The target, a bacterial RelE/ParE family toxin from a type II toxin-antitoxin system: MIKIIYTKQSLKHLQQIKEFISKNNPQNANNFLLKIKQQIELLVEFPQIGKVNLTMNHENIRDYVVQGYKIIYKINDNNILIIAVYKNTNFDESILSKYK

The starting design, an 85-residue minibinder: MSRQERKLARFERKLEKILRKKVPDPEEILDSVMKIAKKYSEEIKNAGDNAKKVKQKYFDAILDVLEKHQELFWDILEILLEFMS

Co-folded model of the target and the binder:
Amino acid sequence: MIKIIYTKQSLKHLQQIKEFISKNNPQNANNFLLKIKQQIELLVEFPQIGKVNLTMNHENIRDYVVQGYKIIYKINDNNILIIAVYKNTNFDESILSKYK
Amino acid sequence: MSRQERKLARFERKLEKILRKKVPDPEEILDSVMKIAKKYSEEIKNAGDNAKKVKQKYFDAILDVLEKHQELFWDILEILLEFMS
């Protein structure tokens, strides 16, 4: 079965998203992260649901937008690597070149 | 028992439950995370305006442990944020 694997940066993104949303309502943050988790797990079944990432232009590096957040992921033979999860353009996509 | 001490004890109990369910040798991970959590509990009591920096410092330290055990991330994230709230 294909595994979902996270980079440290993507784990830190998820923690920061939960903290940001929790500022207004803790129950909304839990529900939101559950939805994000479920959508990431769908990538196992539908790995090509995201669009090819325009910065890298590589068939296996894709963007999947969920709940207003861009999930950047790489399709490998035995796993799906979650590289980043972010809402705004503050993420420096030049670092994606190391995942080619 | 202080509020922070109660939060630490509750966090340890919940973390131990998760680890024993999911990891065959939980003691090293439990010890590593709890050493970090205890230092956080000591520092956060008197952090004042530095509370945000203290929280991020100790989140980063725990994420270093969890990066090696990613199967645990989603299970632990909720109890960790509750502990550091």
């Amino acid at each position: 079965m294909i595994k979902i694997i996270y980079t440290k940066q993507s784990l830190k993104h998820l923690q920061q998203i939960k903290e940001f949303i929790s500022k207004n309502n803790p129950q909304n943050a839990n529900n939101f992260l559950l939805k994000i988790k479920q959508q990431i797990e769908l990538l196992v079944e539908f790995p090509q649901i995201g669009k090819v990432n325009l910065t890298m232009n590589h068939e296996n590096i894709r963007d999947y937008v969920v709940q207003g957040y861009k999930i950047i992921y790489k399709i490998n033979d035995n796993n799906i690597l979650i590289i980043a999860v972010y809402k705004n353009t503050n993420f420096d996509e030049s670092i994606l070149s190391k995942y080619k | 028992m202080s509020r922070q001490e109660r939060k630490l004890a509750r966090f340890e109990r919940k973390l131990e439950k998760i680890l024993r369910k999911k990891v065959p040798d939980p003691e090293e991970i439990l010890d590593s995370v709890m050493k970090i959590a205890k230092k956080y509990s000591e520092e956060i009591k008197n952090a004042g305006d530095n509370a945000k920096k203290v929280k991020q410092k100790y989140f980063d330290a725990i994420l270093d442990v969890l990066e090696k055990h990613q199967e645990l991330f989603w299970d632990i994230l909720e109890i960790l944020l509750e502990f550091m709230s």

The site centred on a target helix running through K8, L11, K12, L14, Q15, K18 and E19. Beside it lay a strand carrying K3, I5 and Y6, and another helical stretch carrying L33 and K37. This surface mixed greasy side chains with many lysines.

At the start, the binder's third helix set F59 against target Q15 and L63 against L11 and K12, while its D60 and D64 formed salt bridges with K12 and K8. In the following loop, binder Q70 hydrogen-bonded to the backbone of target Y6, and F73 rested on L11 and L14. The fourth helix supplied W74, L77 and L81. Every structure here was computed, and every verdict on binding came from assessing those models rather than from an experiment.

Predicted binding after Q56H and F73Y was better than that of the starting design. Binder Q56 had only grazed the target, whereas histidine lay against target E19 and hydrogen-bonded to it. Binder residue 73 moved from target L11 and L14 to Y6, T7, K8 and L11. The whole pose shifted too: binder F59 gained L11 and K12, D60 gained a salt bridge to K8, and Q70 and W74 lost their hydrogen bonds to Y6. Neither substitution could take sole credit, and the pair became the current lead.

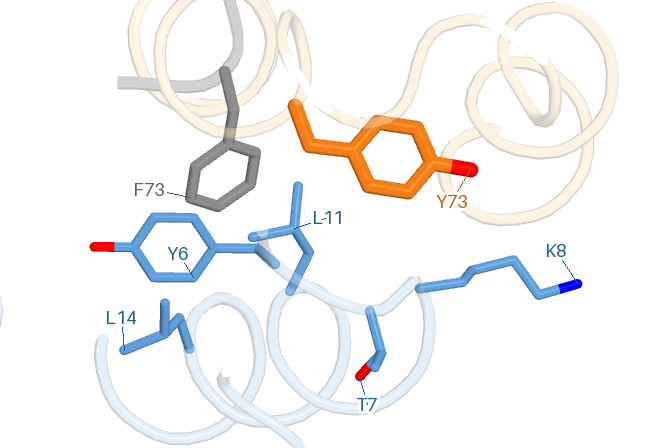
F73Y with target Y6, T7, K8, L11 and L14, with the old side chain in gray, the new one in orange and target residues in blue. In every panel, a dashed line is a polar contact in that particular model; some don't hold up in repeat predictions, and the text doesn't count them.

When D60S and L63A were applied to that lead, predicted binding went down sharply. Binder D60 had paired with target K8 and K12, and L63 had covered K8 and L11. The mutant gave up both a charge and a hydrophobic side chain, and could not be placed reliably on the target.

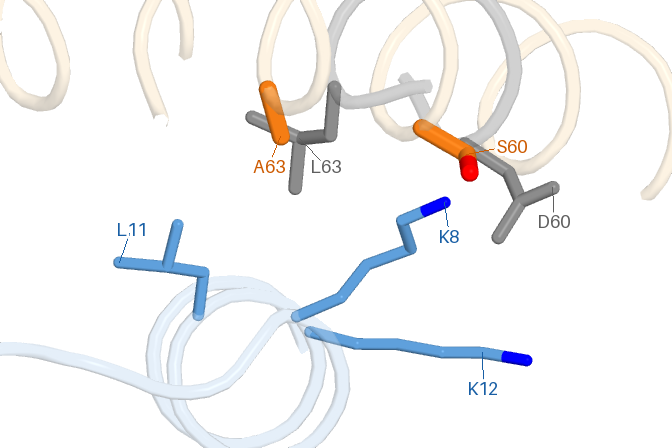
D60S and L63A with target K8, L11 and K12.

For K52Q, the model expected binding to hold. The binder's lysine had only brushed target E19, and glutamine made a hydrogen bond to it. Trading a possible charge attraction for a neutral bond may have been an even exchange. The substitution was not kept.

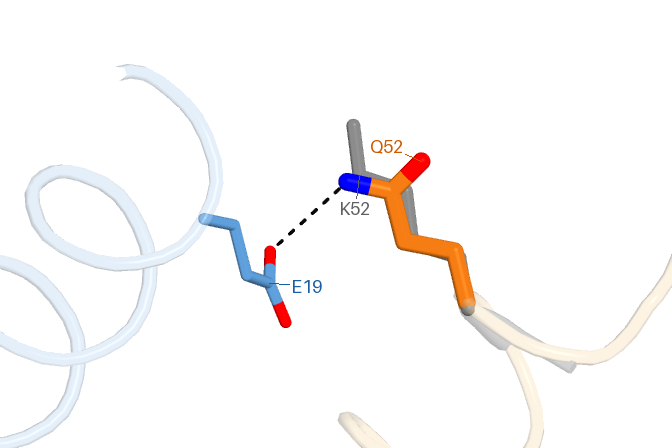
K52Q with target E19.

Here's what L63A did by itself: it greatly lowered predicted affinity. No trustworthy pose emerged, even with binder D60 intact. Alanine was probably too short to cover target L11 and the carbon stem of K8 as leucine had.

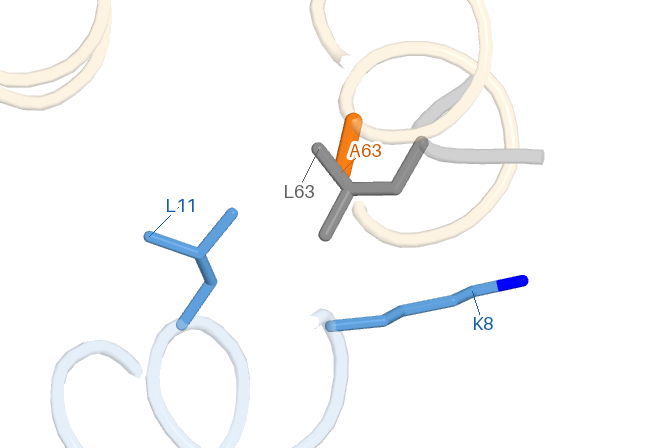
L63A with target K8 and L11.

H56E and E82D were evaluated together, and hurt modelled binding badly. Binder residue 56 lost its bond to target E19 and merely skimmed Q15 and Q16, plausibly because one glutamate repelled the other. Binder residue 82 went from no stable contact to a faint one with target K18. A new salt bridge from binder K55 to E19 did not make up the loss.

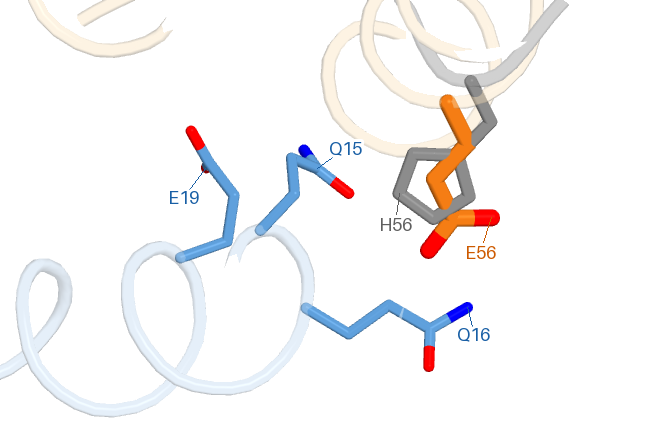
H56E with target Q15, Q16 and E19.

In the presence of D64Y and L77M, computed binding appeared greatly diminished. Binder D64 had formed a salt bridge with target K8, which tyrosine cannot do, and L77 had nestled against L11 and L14, where flexible methionine might fit less well. With no dependable pose, the two effects could not be separated.

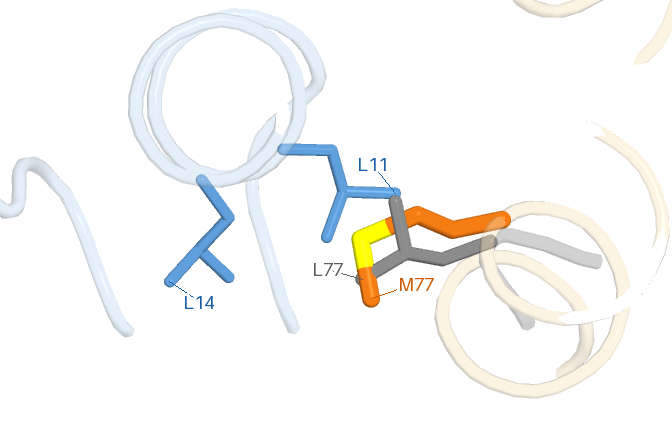
L77M with target L11 and L14.

Predicted binding after F59Y was far worse than that of the current lead. Binder F59 had lain across target L11, K12 and Q15, and adding just a hydroxyl left the complex without a convincing arrangement. The ring may have had no spare room, or the hydroxyl no partner.

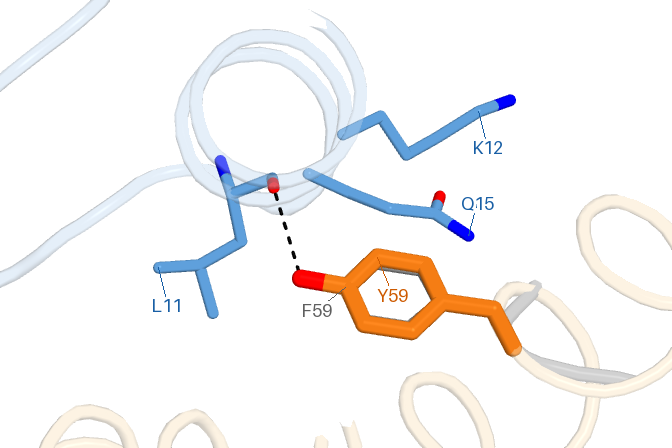
F59Y with target L11, K12 and Q15.

With H56T and L81D applied, expected binding dropped steeply. The short threonine lost the hold that binder H56 had on target E19. Binder L81 had leaned on target Q15 and K18, and aspartate kept only K18, now with a salt bridge. That charge pair evidently could not offset the combined losses.

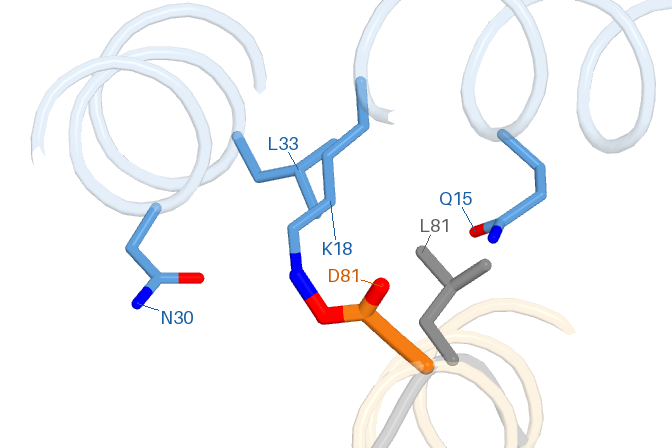
L81D with target Q15, K18, N30 and L33.

For K52Q with E78L, the model expected binding to rise. Binder Q52 again hydrogen-bonded to target E19, and this time also packed against it. Binder E78 had scarcely reached target K37, and leucine made no lasting contact. Since K52Q alone had been neutral, the gain seemed to need E78L, though its contacts did not explain why. Both were carried into the new lead.

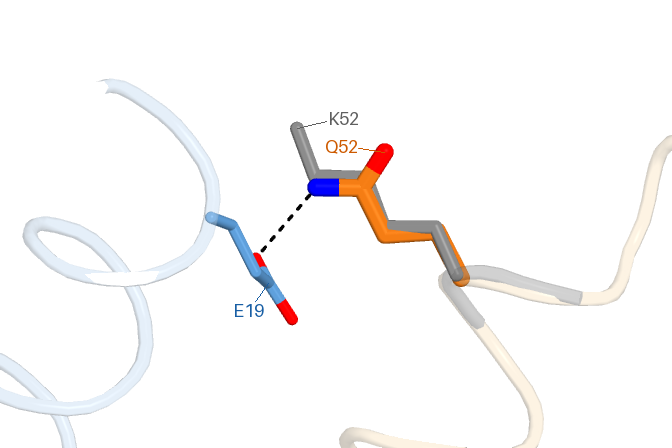
K52Q with target E19.

L81A cut predicted affinity by a wide margin. Without binder L81 against target Q15 and K18, the model found no reliable pose. Those residues are polar at their tips but have carbon-rich stems, and leucine probably covered them in a way alanine could not.

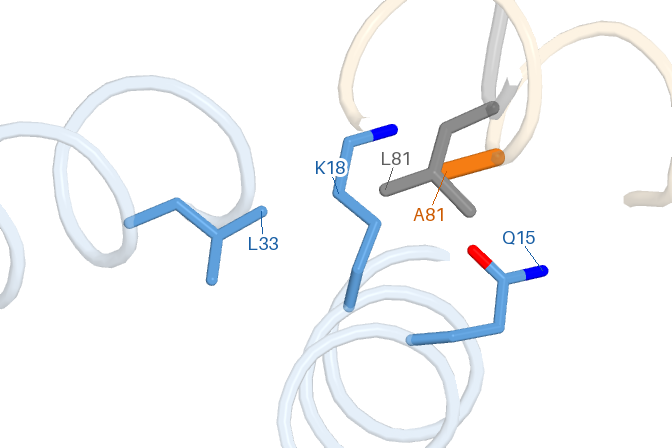
L81A with target Q15, K18 and L33.

Evaluated as a pair, Y73F and L77Y hurt predicted binding. Binder residue 73 kept its contacts with target Y6, T7, K8 and L11. Binder Y77 kept L11, lost L14, reached L33 and hydrogen-bonded to Q15. Meanwhile binder W74 came off L14 and L33, and L81 came off Q15. The larger ring at 77 may have crowded its neighbours, although it was not tested alone.

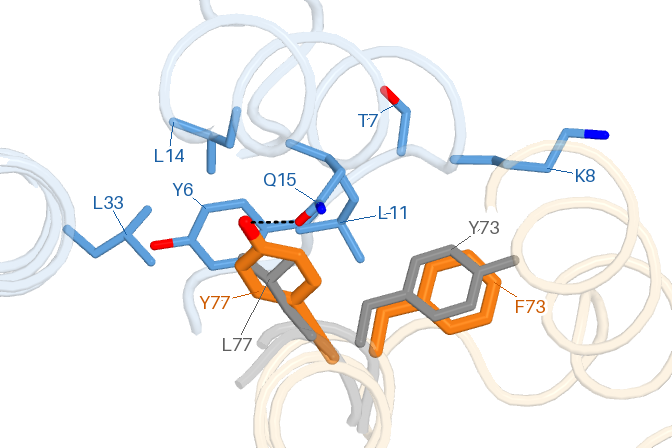
Y73F and L77Y with target Y6, T7, K8, L11, L14, Q15 and L33.

In the presence of L63I and L77E, modelled binding looked much weaker. Both binder leucines had touched target L11. Isoleucine branches closer to the backbone, and glutamate would bring a charge to the greasy L11 and L14 patch. Either could have been why no credible complex formed in the model.

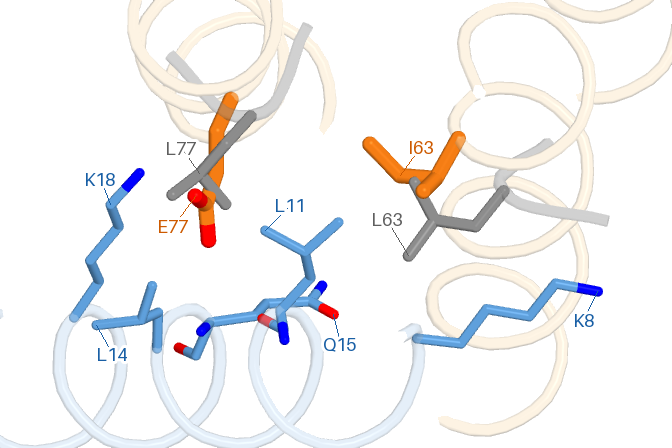
L63I and L77E with target K8, L11, L14, Q15 and K18.

Predicted binding after F59M and L63K fell far short of the current lead's. The pose became uncertain. Methionine removed the flat ring that had covered target L11, K12 and Q15, while lysine put a positive charge where binder L63 had met target K8 and L11. Both were plausible liabilities.

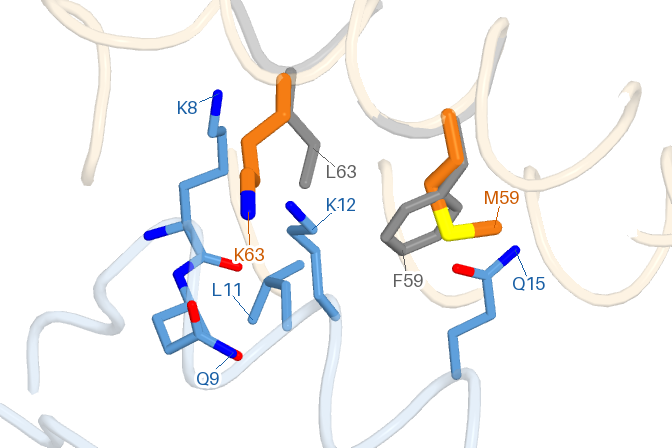
F59M and L63K with target K8, L11, K12 and Q15, the mutant overlaid on the earlier design's pose.

When H56Q and E82D were applied, predicted binding went down. Back at glutamine, binder residue 56 lost target E19 and only grazed Q15. Binder residue 82 had no stable contact in either form, so the lost histidine bond was the likelier cause.

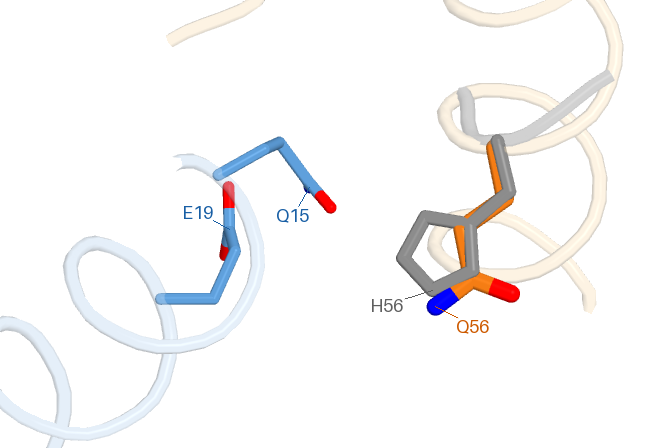
H56Q with target Q15 and E19.

For Q70G, the model expected binding to rise. Binder Q70 had by then been only fleetingly near target I5, Y6 and K8, and glycine made no stable contact, but its surroundings changed. Binder D60 gained packing on target K12 and D64 on K8, and E67 hydrogen-bonded to the K8 backbone. Binder Y73 left Y6, T7 and K8 and now lay on K3 and I5, while L72 sat against Y6, K8 and L11. Glycine allows backbone angles that other residues resist, which may have let the loop settle better. This mutant became the current lead.

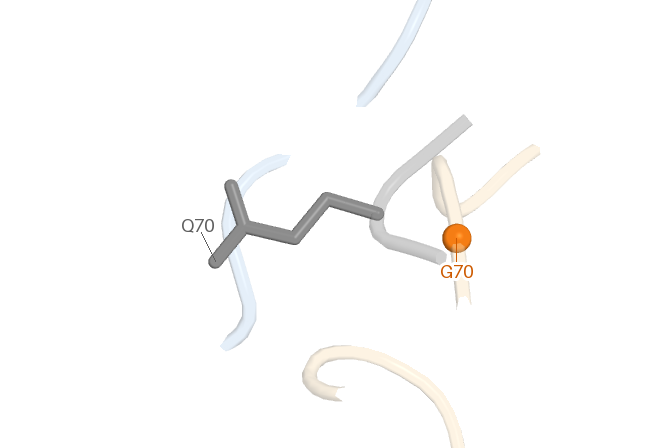
Q70G, with the old binder overlaid on the new pose and no target residue near enough to draw.

Here's what E67Y and E71W did: they lowered predicted affinity. Binder E67 had bonded to the backbone of target K8, and E71 had formed a salt bridge with K3 and touched I5. Neither aromatic replacement found a lasting contact. Binder Y73 also lost K3, and W74 lost L14. This lysine-rich edge seemed to suit acids better than large rings.

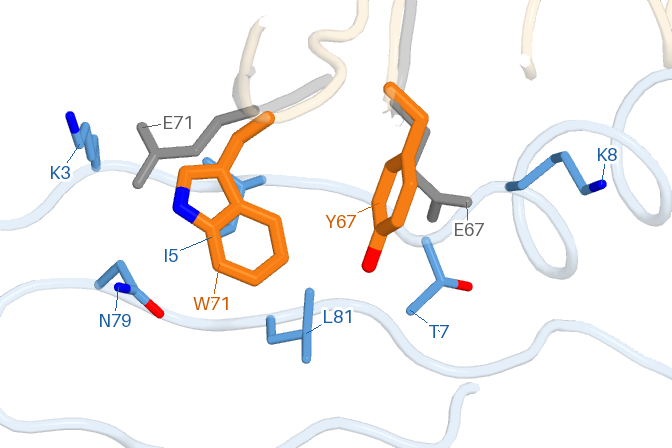
E67Y and E71W with target K3, I5, T7, K8 and N79.

E67K and W74Y, evaluated together, hurt computed binding severely. The first put a positive charge beside target K8. The second shrank the binder ring that had spanned target Y6, L14, L33 and K37. The model offered no dependable pose, so the blame could not be divided.

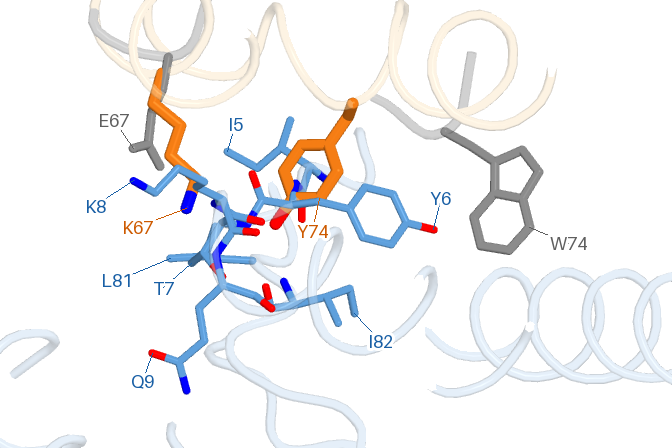
E67K and W74Y with target I5, Y6, T7, K8 and Q9, the mutant overlaid on the earlier design's pose.

In the presence of E71K and L72V, predicted binding appeared sharply reduced. Binder residue 71 traded its salt bridge with target K3 for a like charge close by. Valine at binder position 72 kept the backbone-to-backbone hydrogen bond with target Y6 and still touched L11, but lost its packing on Y6 and K8. Binder Y73 also left K3 and I5, and D60 lost packing on K12. Repulsion and the shorter side chain may both have contributed.

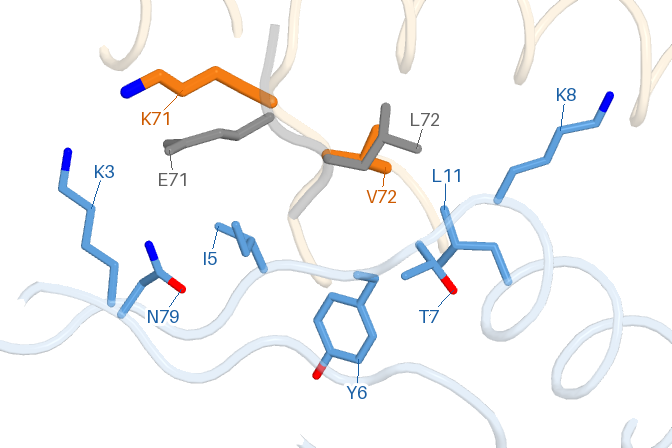
E71K and L72V with target K3, I5, Y6, T7, K8 and L11.

The best design overall carried K52Q, Q56H, Q70G, F73Y and E78L. It had a confidently modelled interface and was predicted to bind far better than the start.

Its sequence: MSRQERKLARFERKLEKILRKKVPDPEEILDSVMKIAKKYSEEIKNAGDNAQKVKHKYFDAILDVLEKHGELYWDILLILLEFMS

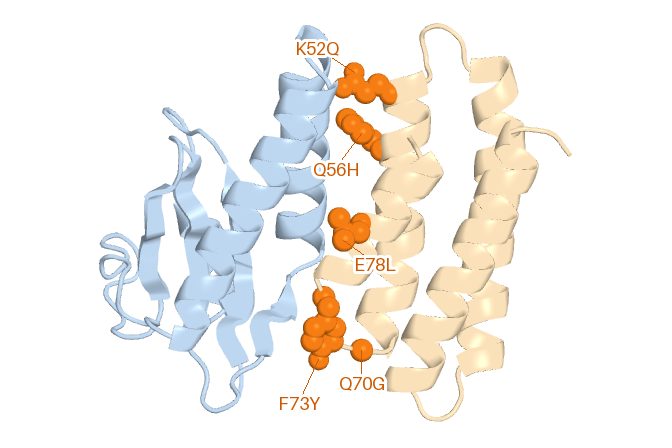
The final complex, with the target in pale blue, the binder in pale orange and side chains that differ from the start as orange spheres.

The predictions favored a well-fitted hydrophobic centre over target L11, L14 and the stems of the surrounding polar residues. Single substitutions gave the clearest evidence: the binder did far better with phenylalanine than tyrosine at 59, and with leucine than alanine at 63 and 81. Binder L72, W74 and L77 also belonged to this centre, though they were only changed in pairs.

Around it, the models favored acids facing the target's lysines, with binder D60 at K8 and K12, D64 and E67 at K8, and E71 at K3. At target E19 they favored histidine at binder 56, joined by Q52, whose gain appeared only alongside L78. In the loop they favored glycine at 70, with L72 bonded to the target strand and Y73 resting on K3 and I5.

The changes the predictions discouraged were shrinking the central side chains or making them polar, placing like charges near target K3, K8 or E19, and swapping the edge acids for bulky rings. A new hydrogen bond or salt bridge was not enough in mutants that also gave up existing packing.